# Side-chain substitutions in a minibinder against Rim15

The target is the response regulatory domain of the serine/threonine-protein kinase Rim15 from Saccharomyces cerevisiae.

Target sequence: DVLVCEPIPIHRYRVTKDLENLGCTVVSVGAGDELVSRATSGVSFDLIMTALKLPKLGAIDIVQLLKQTNGANSTTPIVAITNYFQEAATSRVFDDVLEKPVKLDELKKLVAKYA

Starting binder sequence: MSEEEKEKEELKRSLVRSVVLAMLNAGNLSKKQKKIVRRAGEAILEGESDKKVKEIVKDLPENLQKAFKILKRIVDKID

Structure prediction before any mutation:
Amino acid sequence: DVLVCEPIPIHRYRVTKDLENLGCTVVSVGAGDELVSRATSGVSFDLIMTALKLPKLGAIDIVQLLKQTNGANSTTPIVAITNYFQEAATSRVFDDVLEKPVKLDELKKLVAKYA
Amino acid sequence: MSEEEKEKEELKRSLVRSVVLAMLNAGNLSKKQKKIVRRAGEAILEGESDKKVKEIVKDLPENLQKAFKILKRIVDKID
């Protein structure tokens, strides 16, 4: 199971379809509160992927929060997908960072590594 | 309240509820610690100061103290 948080609907759709074609079961959401809700629901994901800039809530803070709660996803690998590679990388909260646009080859490697 | 203000309050409540429930369901928390977790969530939604929230959670495991500090920061940014 993969959780995807991507506010841009076309990007969310493409990542979701690519992951499904790679054999993943995907839950996708468009906002940070939905990311938190799904990640704290008691369902353990194999991988969480999130855009950095989310409406009203910053992904960096959310990731820091999730890692501190002892919940089902406190140790789940969390990967940023972003146009802001350096900001995501220097935050040191993500297990990996991919630049947009996400290429299928990069996504395949990510799934093989974590999922 | 305006529609925007109503949406912000619903977001705050949803966020805090989700995180508090995750802590309560995940953990080896004592009955006393569970009361603290619930009280901390209420304090954040009531708009209590950082200092007050820090005092409320001082007896929780350190990772949960950090979690409430981060949660309060997130909630405060919503306004």

Nothing here is measured experimentally: the structures and the effects on binding are all computational predictions.

## 1. Positions 18, 26 and 63

In the binder's helix 1, Ser18, which grazes target Val36, Ser37 and Thr40, changes to Ile, and Ala26, resting on target Asn70, to Pro. In helix 4, Asn63, hydrogen-bonded to target Asn70 and the Gln68 backbone, changes to Asp.

One would expect this variant to bind about as tightly as the starting sequence, which remains the working design. Ile18 packs against target Asp33, Val36 and Ser37, and binder Glu7 gains a salt bridge to target Lys56. However, Pro26 loses contact, Asp63 loses the hydrogen bonds, and packing on target Leu65, Gln68 and Thr69 thins. Gains and losses may cancel.

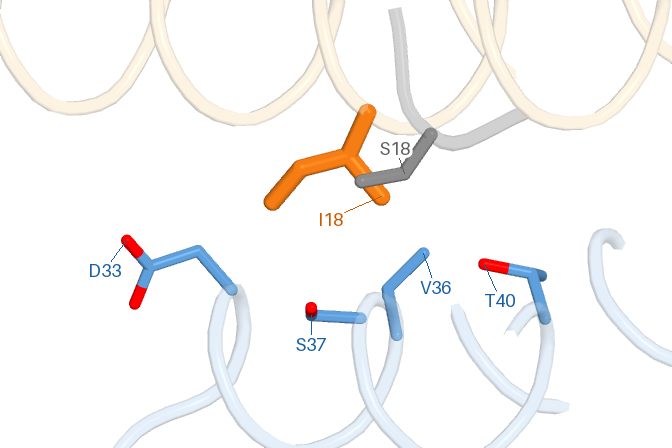
Ser18 to Ile beside target Asp33, Val36, Ser37 and Thr40, with the old side chain gray, the new one orange and target residues blue. Only one of the repeated predictions is pictured each time, with dashes for its possible hydrogen bonds; only those that persist from model to model count as bonds in the text.

## 2. Position 18

Binder Ser18, only brushing target Val36, Ser37 and Thr40, changes to Gln.

The substitution seems to help predicted binding, and the variant becomes the working design. Gln18 packs on target Ser37 and hydrogen-bonds to its backbone and to Thr40. The longer side chain probably carries its amide to polar partners that serine can hardly reach.

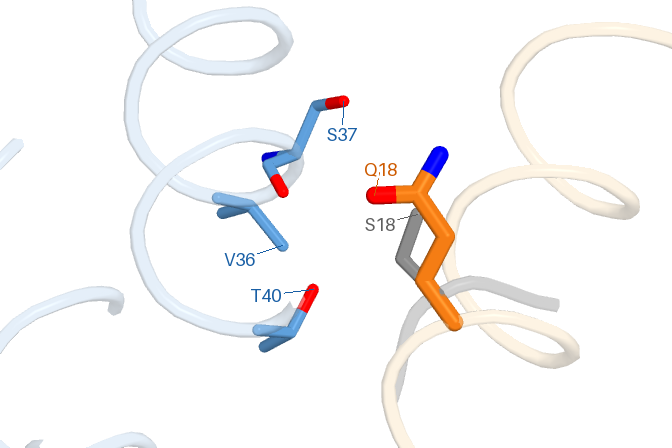
Ser18 to Gln with target Val36, Ser37 and Thr40.

## 3. Positions 15, 18 and 71

Binder Leu15, in helix 1 against target Val36, changes to Met, as does Gln18, the partner of target Ser37 and Thr40. Leu71, in helix 4 against target Leu65, changes to Phe.

Together these substitutions greatly hurt computed binding and are discarded. Met15 adds target Asp33 and Leu57 to its contacts, and Phe71 still meets Leu65, but Met18 makes only glancing contact. Losing the amide's hydrogen bonds is a plausible cost, though not an isolated one.

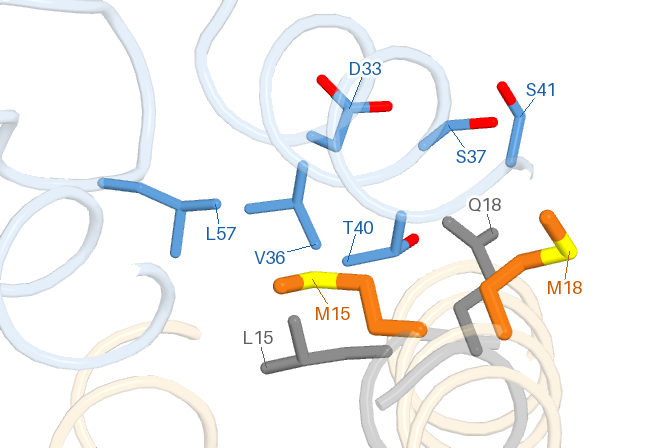
Gln18 to Met and Leu15 to Met with target Asp33, Val36, Ser37, Thr40, Ser41 and Leu57.

## 4. Position 71

Binder Leu71, which packs on target Leu65, changes to Asn.

The variant's predicted grip is looser than before, so Leu71 stays. Asn71 scarcely reaches target Leu65, and new packing of binder Leu11 on target Leu57 does not compensate. A polar amide is probably a poor partner for this hydrocarbon surface.

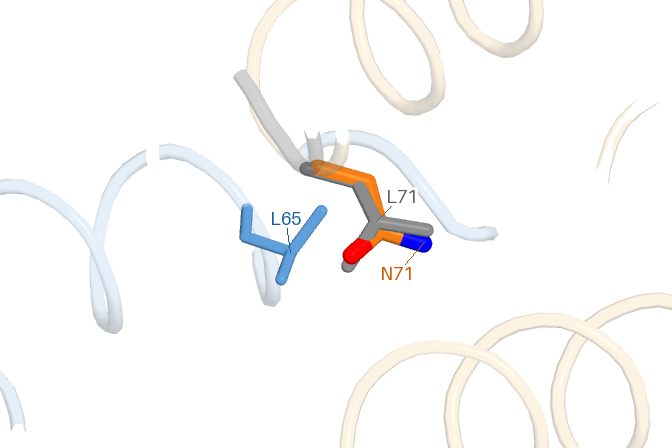
Leu71 to Asn beside target Leu65.

## 5. Positions 22, 28 and 77

Binder Ala22, in helix 1 against target Thr40, changes to Val. Asn28, a loop residue grazing target Asn70, changes to Asp. Lys77, in helix 4 and salt-bridged to target Asp61, changes to Phe.

One would expect weaker binding than with the working design, which is retained. Val22 still packs on target Thr40 and Asp28 hydrogen-bonds to target Asn70, but Phe77 finds no stable partner. The lost charge pair may outweigh the new hydrogen bond.

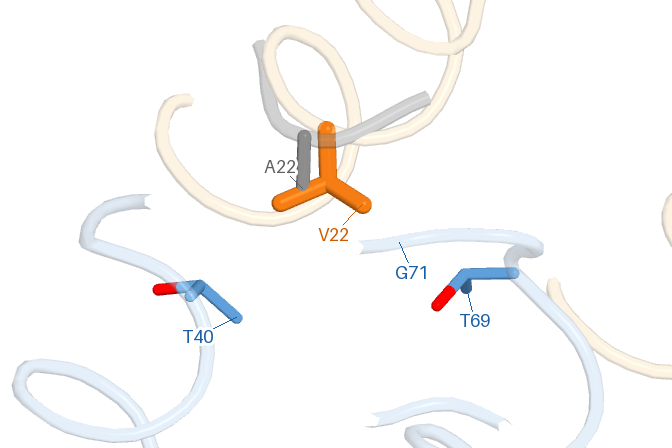
Ala22 to Val with target Thr40, Thr69 and Gly71.

## 6. Positions 15, 18 and 70

Binder Leu15, on target Val36, changes to Gln, and Gln18, bonded to target Ser37 and Thr40, to Asn. Ile70, in helix 4 against target Asp61, Gln64 and Leu65, changes to Trp.

This set appears to hurt predicted binding severely and is dropped. Asn18, one methylene shorter, loses the hydrogen bonds, while Gln15 puts a polar group against target Val36 and Leu57, also touching Asp33. Trp70 keeps its packing and hydrogen-bonds to target Gln64, but binder Arg73 loses its own bond to that residue. Any of these could contribute.

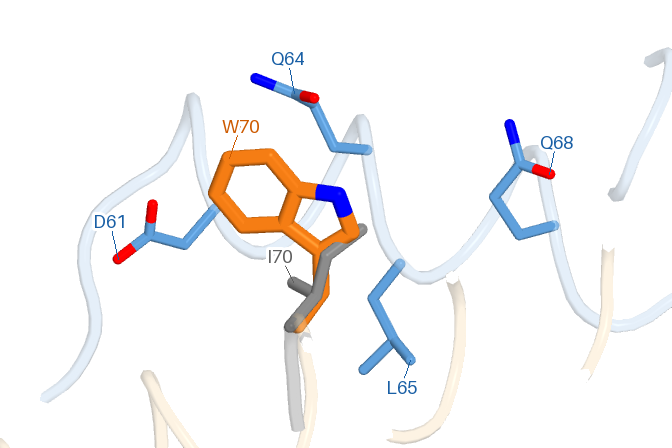
Ile70 to Trp with target Asp61, Gln64, Leu65 and Gln68.

## 7. Position 34

Binder Lys34, in helix 2 with no lasting target contact, changes to Gln.

In the calculation this neither helps nor hurts binding, and Lys34 is kept. Gln34 also stays clear of the target, which likely explains why removing the charge matters so little.

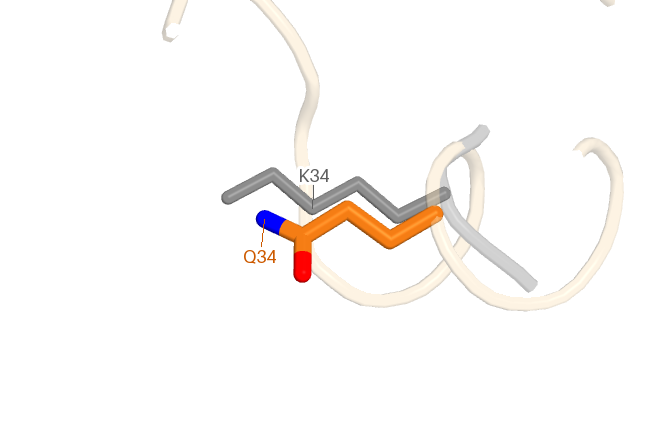
Lys34 to Gln, with no target residue near enough to draw.

## 8. Positions 12, 22 and 74

Binder Lys12, in helix 1 without a stable target contact, changes to Ala, and Ala22, on target Thr40, to Asn. Ile74, in helix 4 against target Asp61 and Leu65, changes to Met.

The modelled grip is tighter than before, and all three substitutions enter the working design. Asn22 keeps the packing and adds a hydrogen bond to target Thr69. Met74 extends its contacts to target Leu57 and Ile62, as suits a long, flexible, nonpolar chain. Binder Leu11 also gains target Leu57, and Gln18 gains a bond to target Ser37. Ala12 makes no contact, so Asn22 and Met74 are the likelier contributors, though their effects cannot be separated.

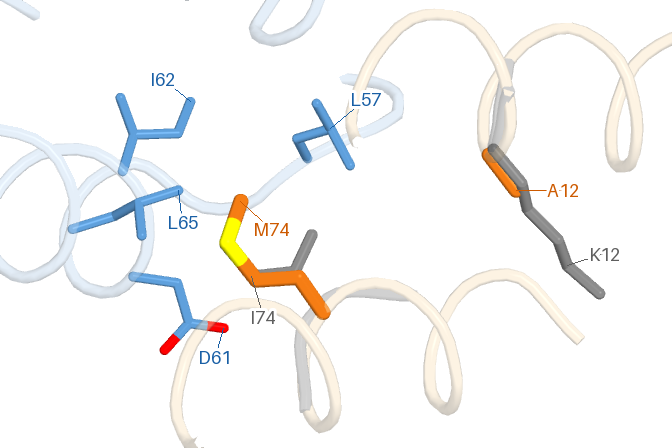
Ile74 to Met and Lys12 to Ala, with target Leu57, Asp61, Ile62 and Leu65.

## 9. Position 6

Binder Lys6, early in helix 1 and off the interface, changes to Arg.

One would expect the variant to bind about as tightly as the working design, which stands. Arg6 preserves the charge and likewise has no steady partner on the target.

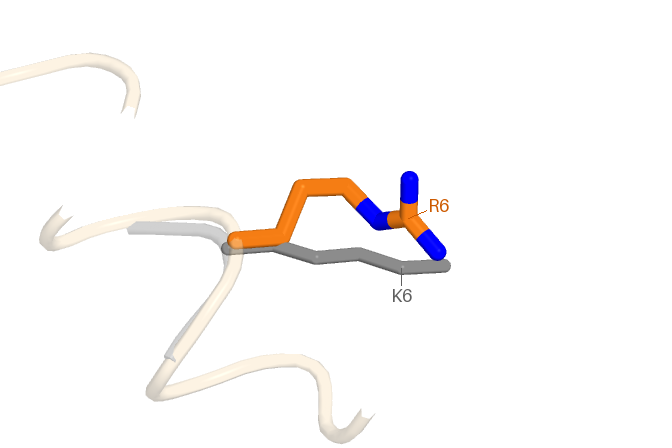
Lys6 to Arg, with no target residue within drawing range.

## 10. Positions 11, 66 and 70

Binder Leu11, in helix 1 against target Asp33 and Leu57, changes to Phe. In helix 4, Lys66, lying on target Gln68, changes to Tyr, and Ile70, on target Gln64 and Leu65, to Asn.

The combination looks very damaging to predicted binding and is set aside. No reliable bound arrangement emerges, so new contacts cannot be assigned. Crowding by the aromatic rings and lost nonpolar packing at position 70 are both possible causes.

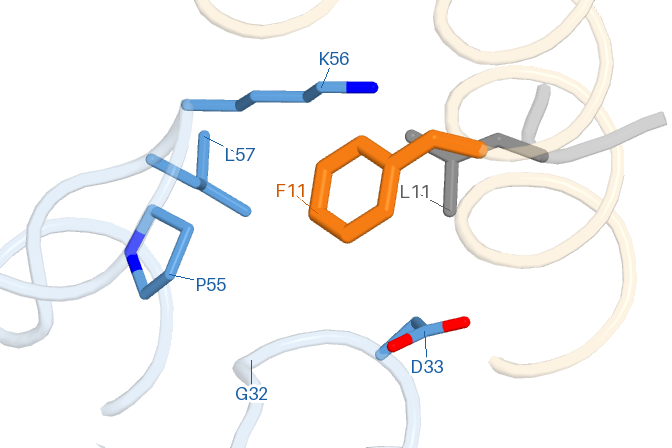
Leu11 to Phe with target Gly32, Asp33, Pro55, Lys56 and Leu57.

## 11. Positions 23, 67 and 78

Binder Met23, in helix 1 against target Thr69, changes to Phe. In helix 4, Ala67, on target Gln68, changes to Gln, and Ile78, on target Leu57, to Lys.

These substitutions sharply reduce computed binding and are not kept. The binder's placement is uncertain, so explanations are tentative. Gln67 may not fit where a methyl group sat, and Lys78 would bring a charge to a nonpolar contact.

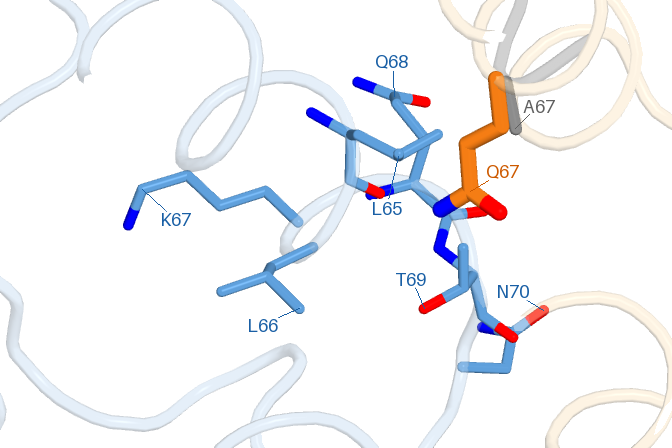
Ala67 to Gln, laid onto the earlier design's pose, with target Leu65, Leu66, Lys67, Gln68, Thr69 and Asn70.

## 12. Positions 63, 66 and 70

Binder Asn63, bonded to target Asn70 and the Gln68 backbone, changes to Lys. Lys66, on target Gln68, changes to Met, and Ile70, on target Gln64 and Leu65, to Leu.

The predicted grip is far looser than before, and the working design is unchanged. Met66 and Leu70 keep the same partners. Lys63 still bonds to target Asn70 but only packs on Gln68, and binder Gln18 loses a bond to target Ser37. These modest differences do not fully explain so large a drop.

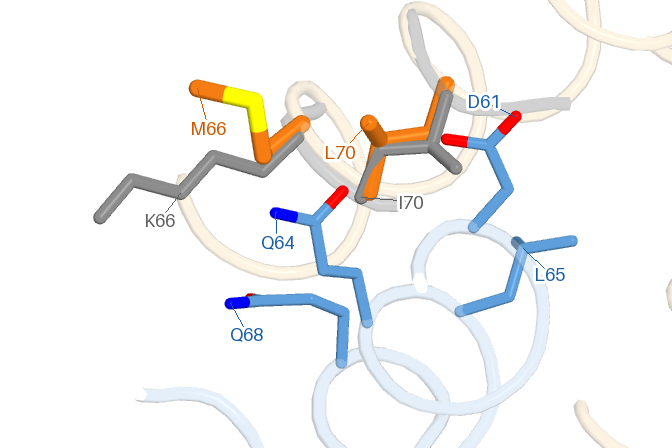
Ile70 to Leu and Lys66 to Met with target Asp61, Gln64, Leu65 and Gln68.

## 13. Positions 11, 22 and 71

Binder Leu11, on target Asp33 and Leu57, changes to Val. Asn22, touching target Thr40 and bonded to Thr69, changes to Gln, and Leu71, on target Leu65, to Ile.

One would expect roughly unchanged binding, and the variant is not adopted. Val11 trades target Asp33 for Lys56, Gln22 keeps its contacts and adds target Gly71, and Ile71 still packs on Leu65. Binder Glu7 gains a salt bridge to target Lys56, while binder Ala26 and Ala67 lose their packing. Preserving each side chain's chemical character probably makes the set tolerable.

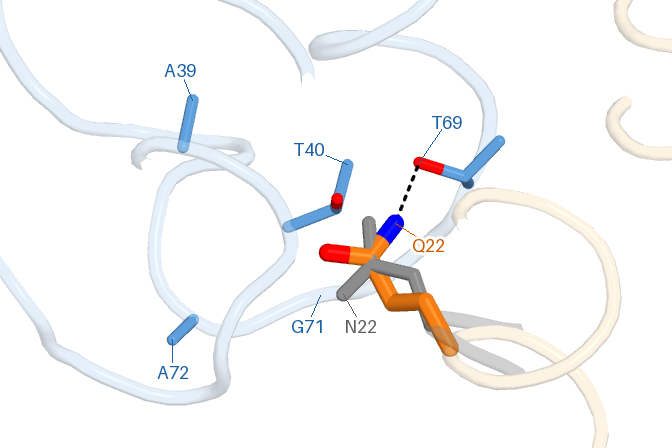
Asn22 to Gln with target Ala39, Thr40, Thr69, Gly71 and Ala72.

## 14. Positions 11, 70 and 78

Binder Leu11, on target Asp33 and Leu57, changes to Glu. Ile70, on target Gln64 and Leu65, changes to Tyr, and Ile78, on target Leu57, to Val.

Predicted binding seems to suffer greatly, and the set is discarded. There is no dependable model of the complex to inspect. Glu11 might repel target Asp33, Tyr70 might crowd its site, and Val78 might fall short of Leu57.

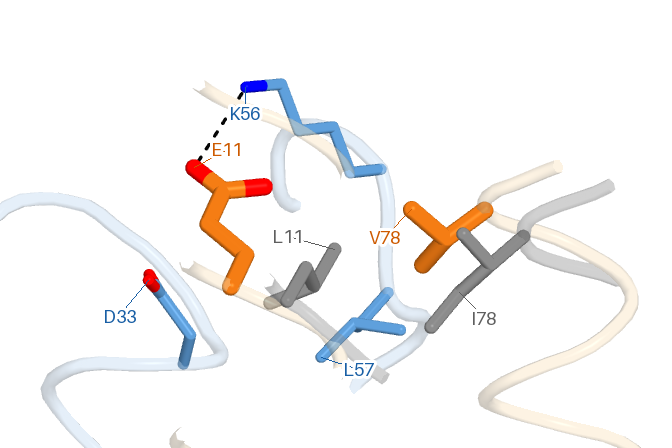
Leu11 to Glu and Ile78 to Val with target Asp33, Lys56 and Leu57.

## 15. Positions 15, 26 and 28

Binder Leu15, on target Val36 and Leu57, changes to Val. Ala26, resting on target Asn70, changes to Tyr, and Asn28, grazing the same residue, to Trp.

The calculation shows a large loss of binding, so none is carried forward. Val15 exchanges target Leu57 for Asp33, Tyr26 meets target Gly42 instead of Asn70, and Trp28 has no stable contact. Binder Glu7 and Lys8 engage target Lys56, but Val19 and Ala67 lose their packing and Asn22 its bond to target Thr69. Such widespread changes suggest that the binder shifts on the surface.

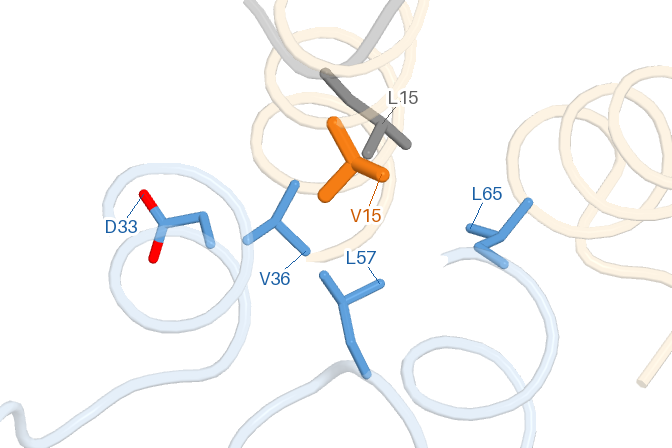
Leu15 to Val with target Asp33, Val36, Leu57 and Leu65.

## 16. Position 78

Binder Ile78, at the end of helix 4 against target Leu57, changes to Thr.

The modelled grip is much looser than before, and Ile78 stays. Thr78 hardly reaches target Leu57. Threonine keeps the branching but is smaller and polar, so this site probably needs nonpolar bulk. That reading also fits the earlier variants carrying Lys or Val here.

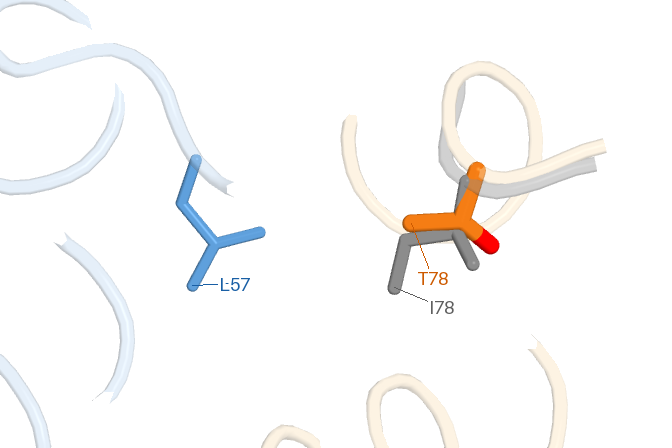
Ile78 to Thr beside target Leu57.

## 17. Positions 63, 67 and 70

Binder Asn63, bonded to target Gln68 and Asn70, changes to Thr. Ala67, on target Gln68, changes to Gly, and Ile70, on target Gln64 and Leu65, to Thr.

One would expect weaker binding, and the working design holds. Thr63 packs on target Gln68 without the hydrogen bonds, and Gly67 makes only faint contact. Thr70 keeps target Leu65 and bonds to Gln68 but gives up Gln64, while binder Met23 gains a backbone hydrogen bond with target Asn70. The smaller side chains probably fill the interface less well, and glycine may also destabilize the helix.

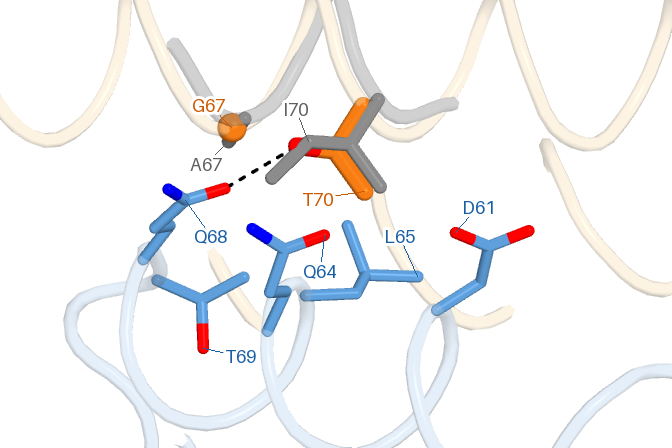
Ile70 to Thr and Ala67 to Gly with target Asp61, Gln64, Leu65, Gln68 and Thr69.

## 18. Positions 1, 10 and 23

Binder Met1, at the amino terminus, changes to Ser, and Glu10, in helix 1, to Ala; neither holds a target contact. Met23, on target Thr69, changes to Ile.

The set seems to help predicted binding and joins the working design. Ser1 and Ala10 remain off the interface, and Ile23 packs on target Thr69 as methionine did. Its stiffer side chain may lose less freedom on binding, but the contacts do not explain the gain or identify its source.

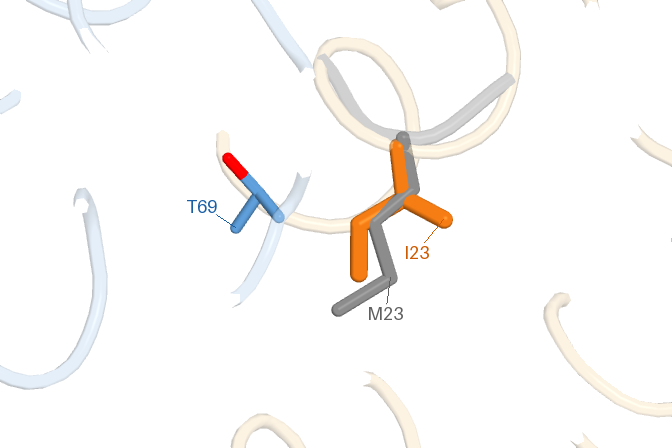
Met23 to Ile beside target Thr69.

## What the predictions favor

The best design carries Ser1, Ala10, Ala12, Gln18, Asn22, Ile23 and Met74. It is predicted to bind far better than the starting sequence, with a confidently modelled interface.

Final binder sequence: SSEEEKEKEALARSLVRQVVLNILNAGNLSKKQKKIVRRAGEAILEGESDKKVKEIVKDLPENLQKAFKILKRMVDKID

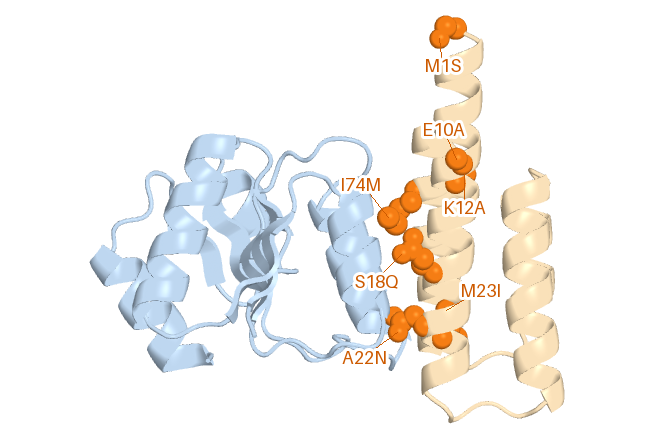
The final complex, with the target pale blue, the binder pale orange and side chains that differ from the start as orange spheres.

Binder helices 1 and 4 carry the interface, and the predictions favor aliphatic side chains over the target's nonpolar patch. Binder Leu11, Leu15, Met74 and Ile78 cover target Leu57, with Leu15 also on Val36. Binder Val19, Ile70, Leu71 and Met74 cover target Leu65, while Ile23 and Leu64 lie on target Thr69. The clearest evidence is at positions 71 and 78, where a single polar substitution lowers predicted binding.

Around this patch, the models favor polar groups with enough reach. Binder Gln18 hydrogen-bonds to target Ser37 and is the only individually demonstrated gain. In the final model, binder Asn22 bonds to the backbone of target Ala72, and Asn63 to that of target Gln68. Binder Arg73 and Lys77 pair with target Asp61, and Arg73 also bonds to target Gln64.

The predictions argue against shrinking the nonpolar contacts at positions 71 and 78 into polar ones. With less certainty, because those substitutions come in groups, they also disfavor replacing Leu15, Gln18 or Ile70, removing the charge at position 77, and adding aromatic rings at the interface. Substitutions at binder positions 6 and 34, away from the target, make little predicted difference.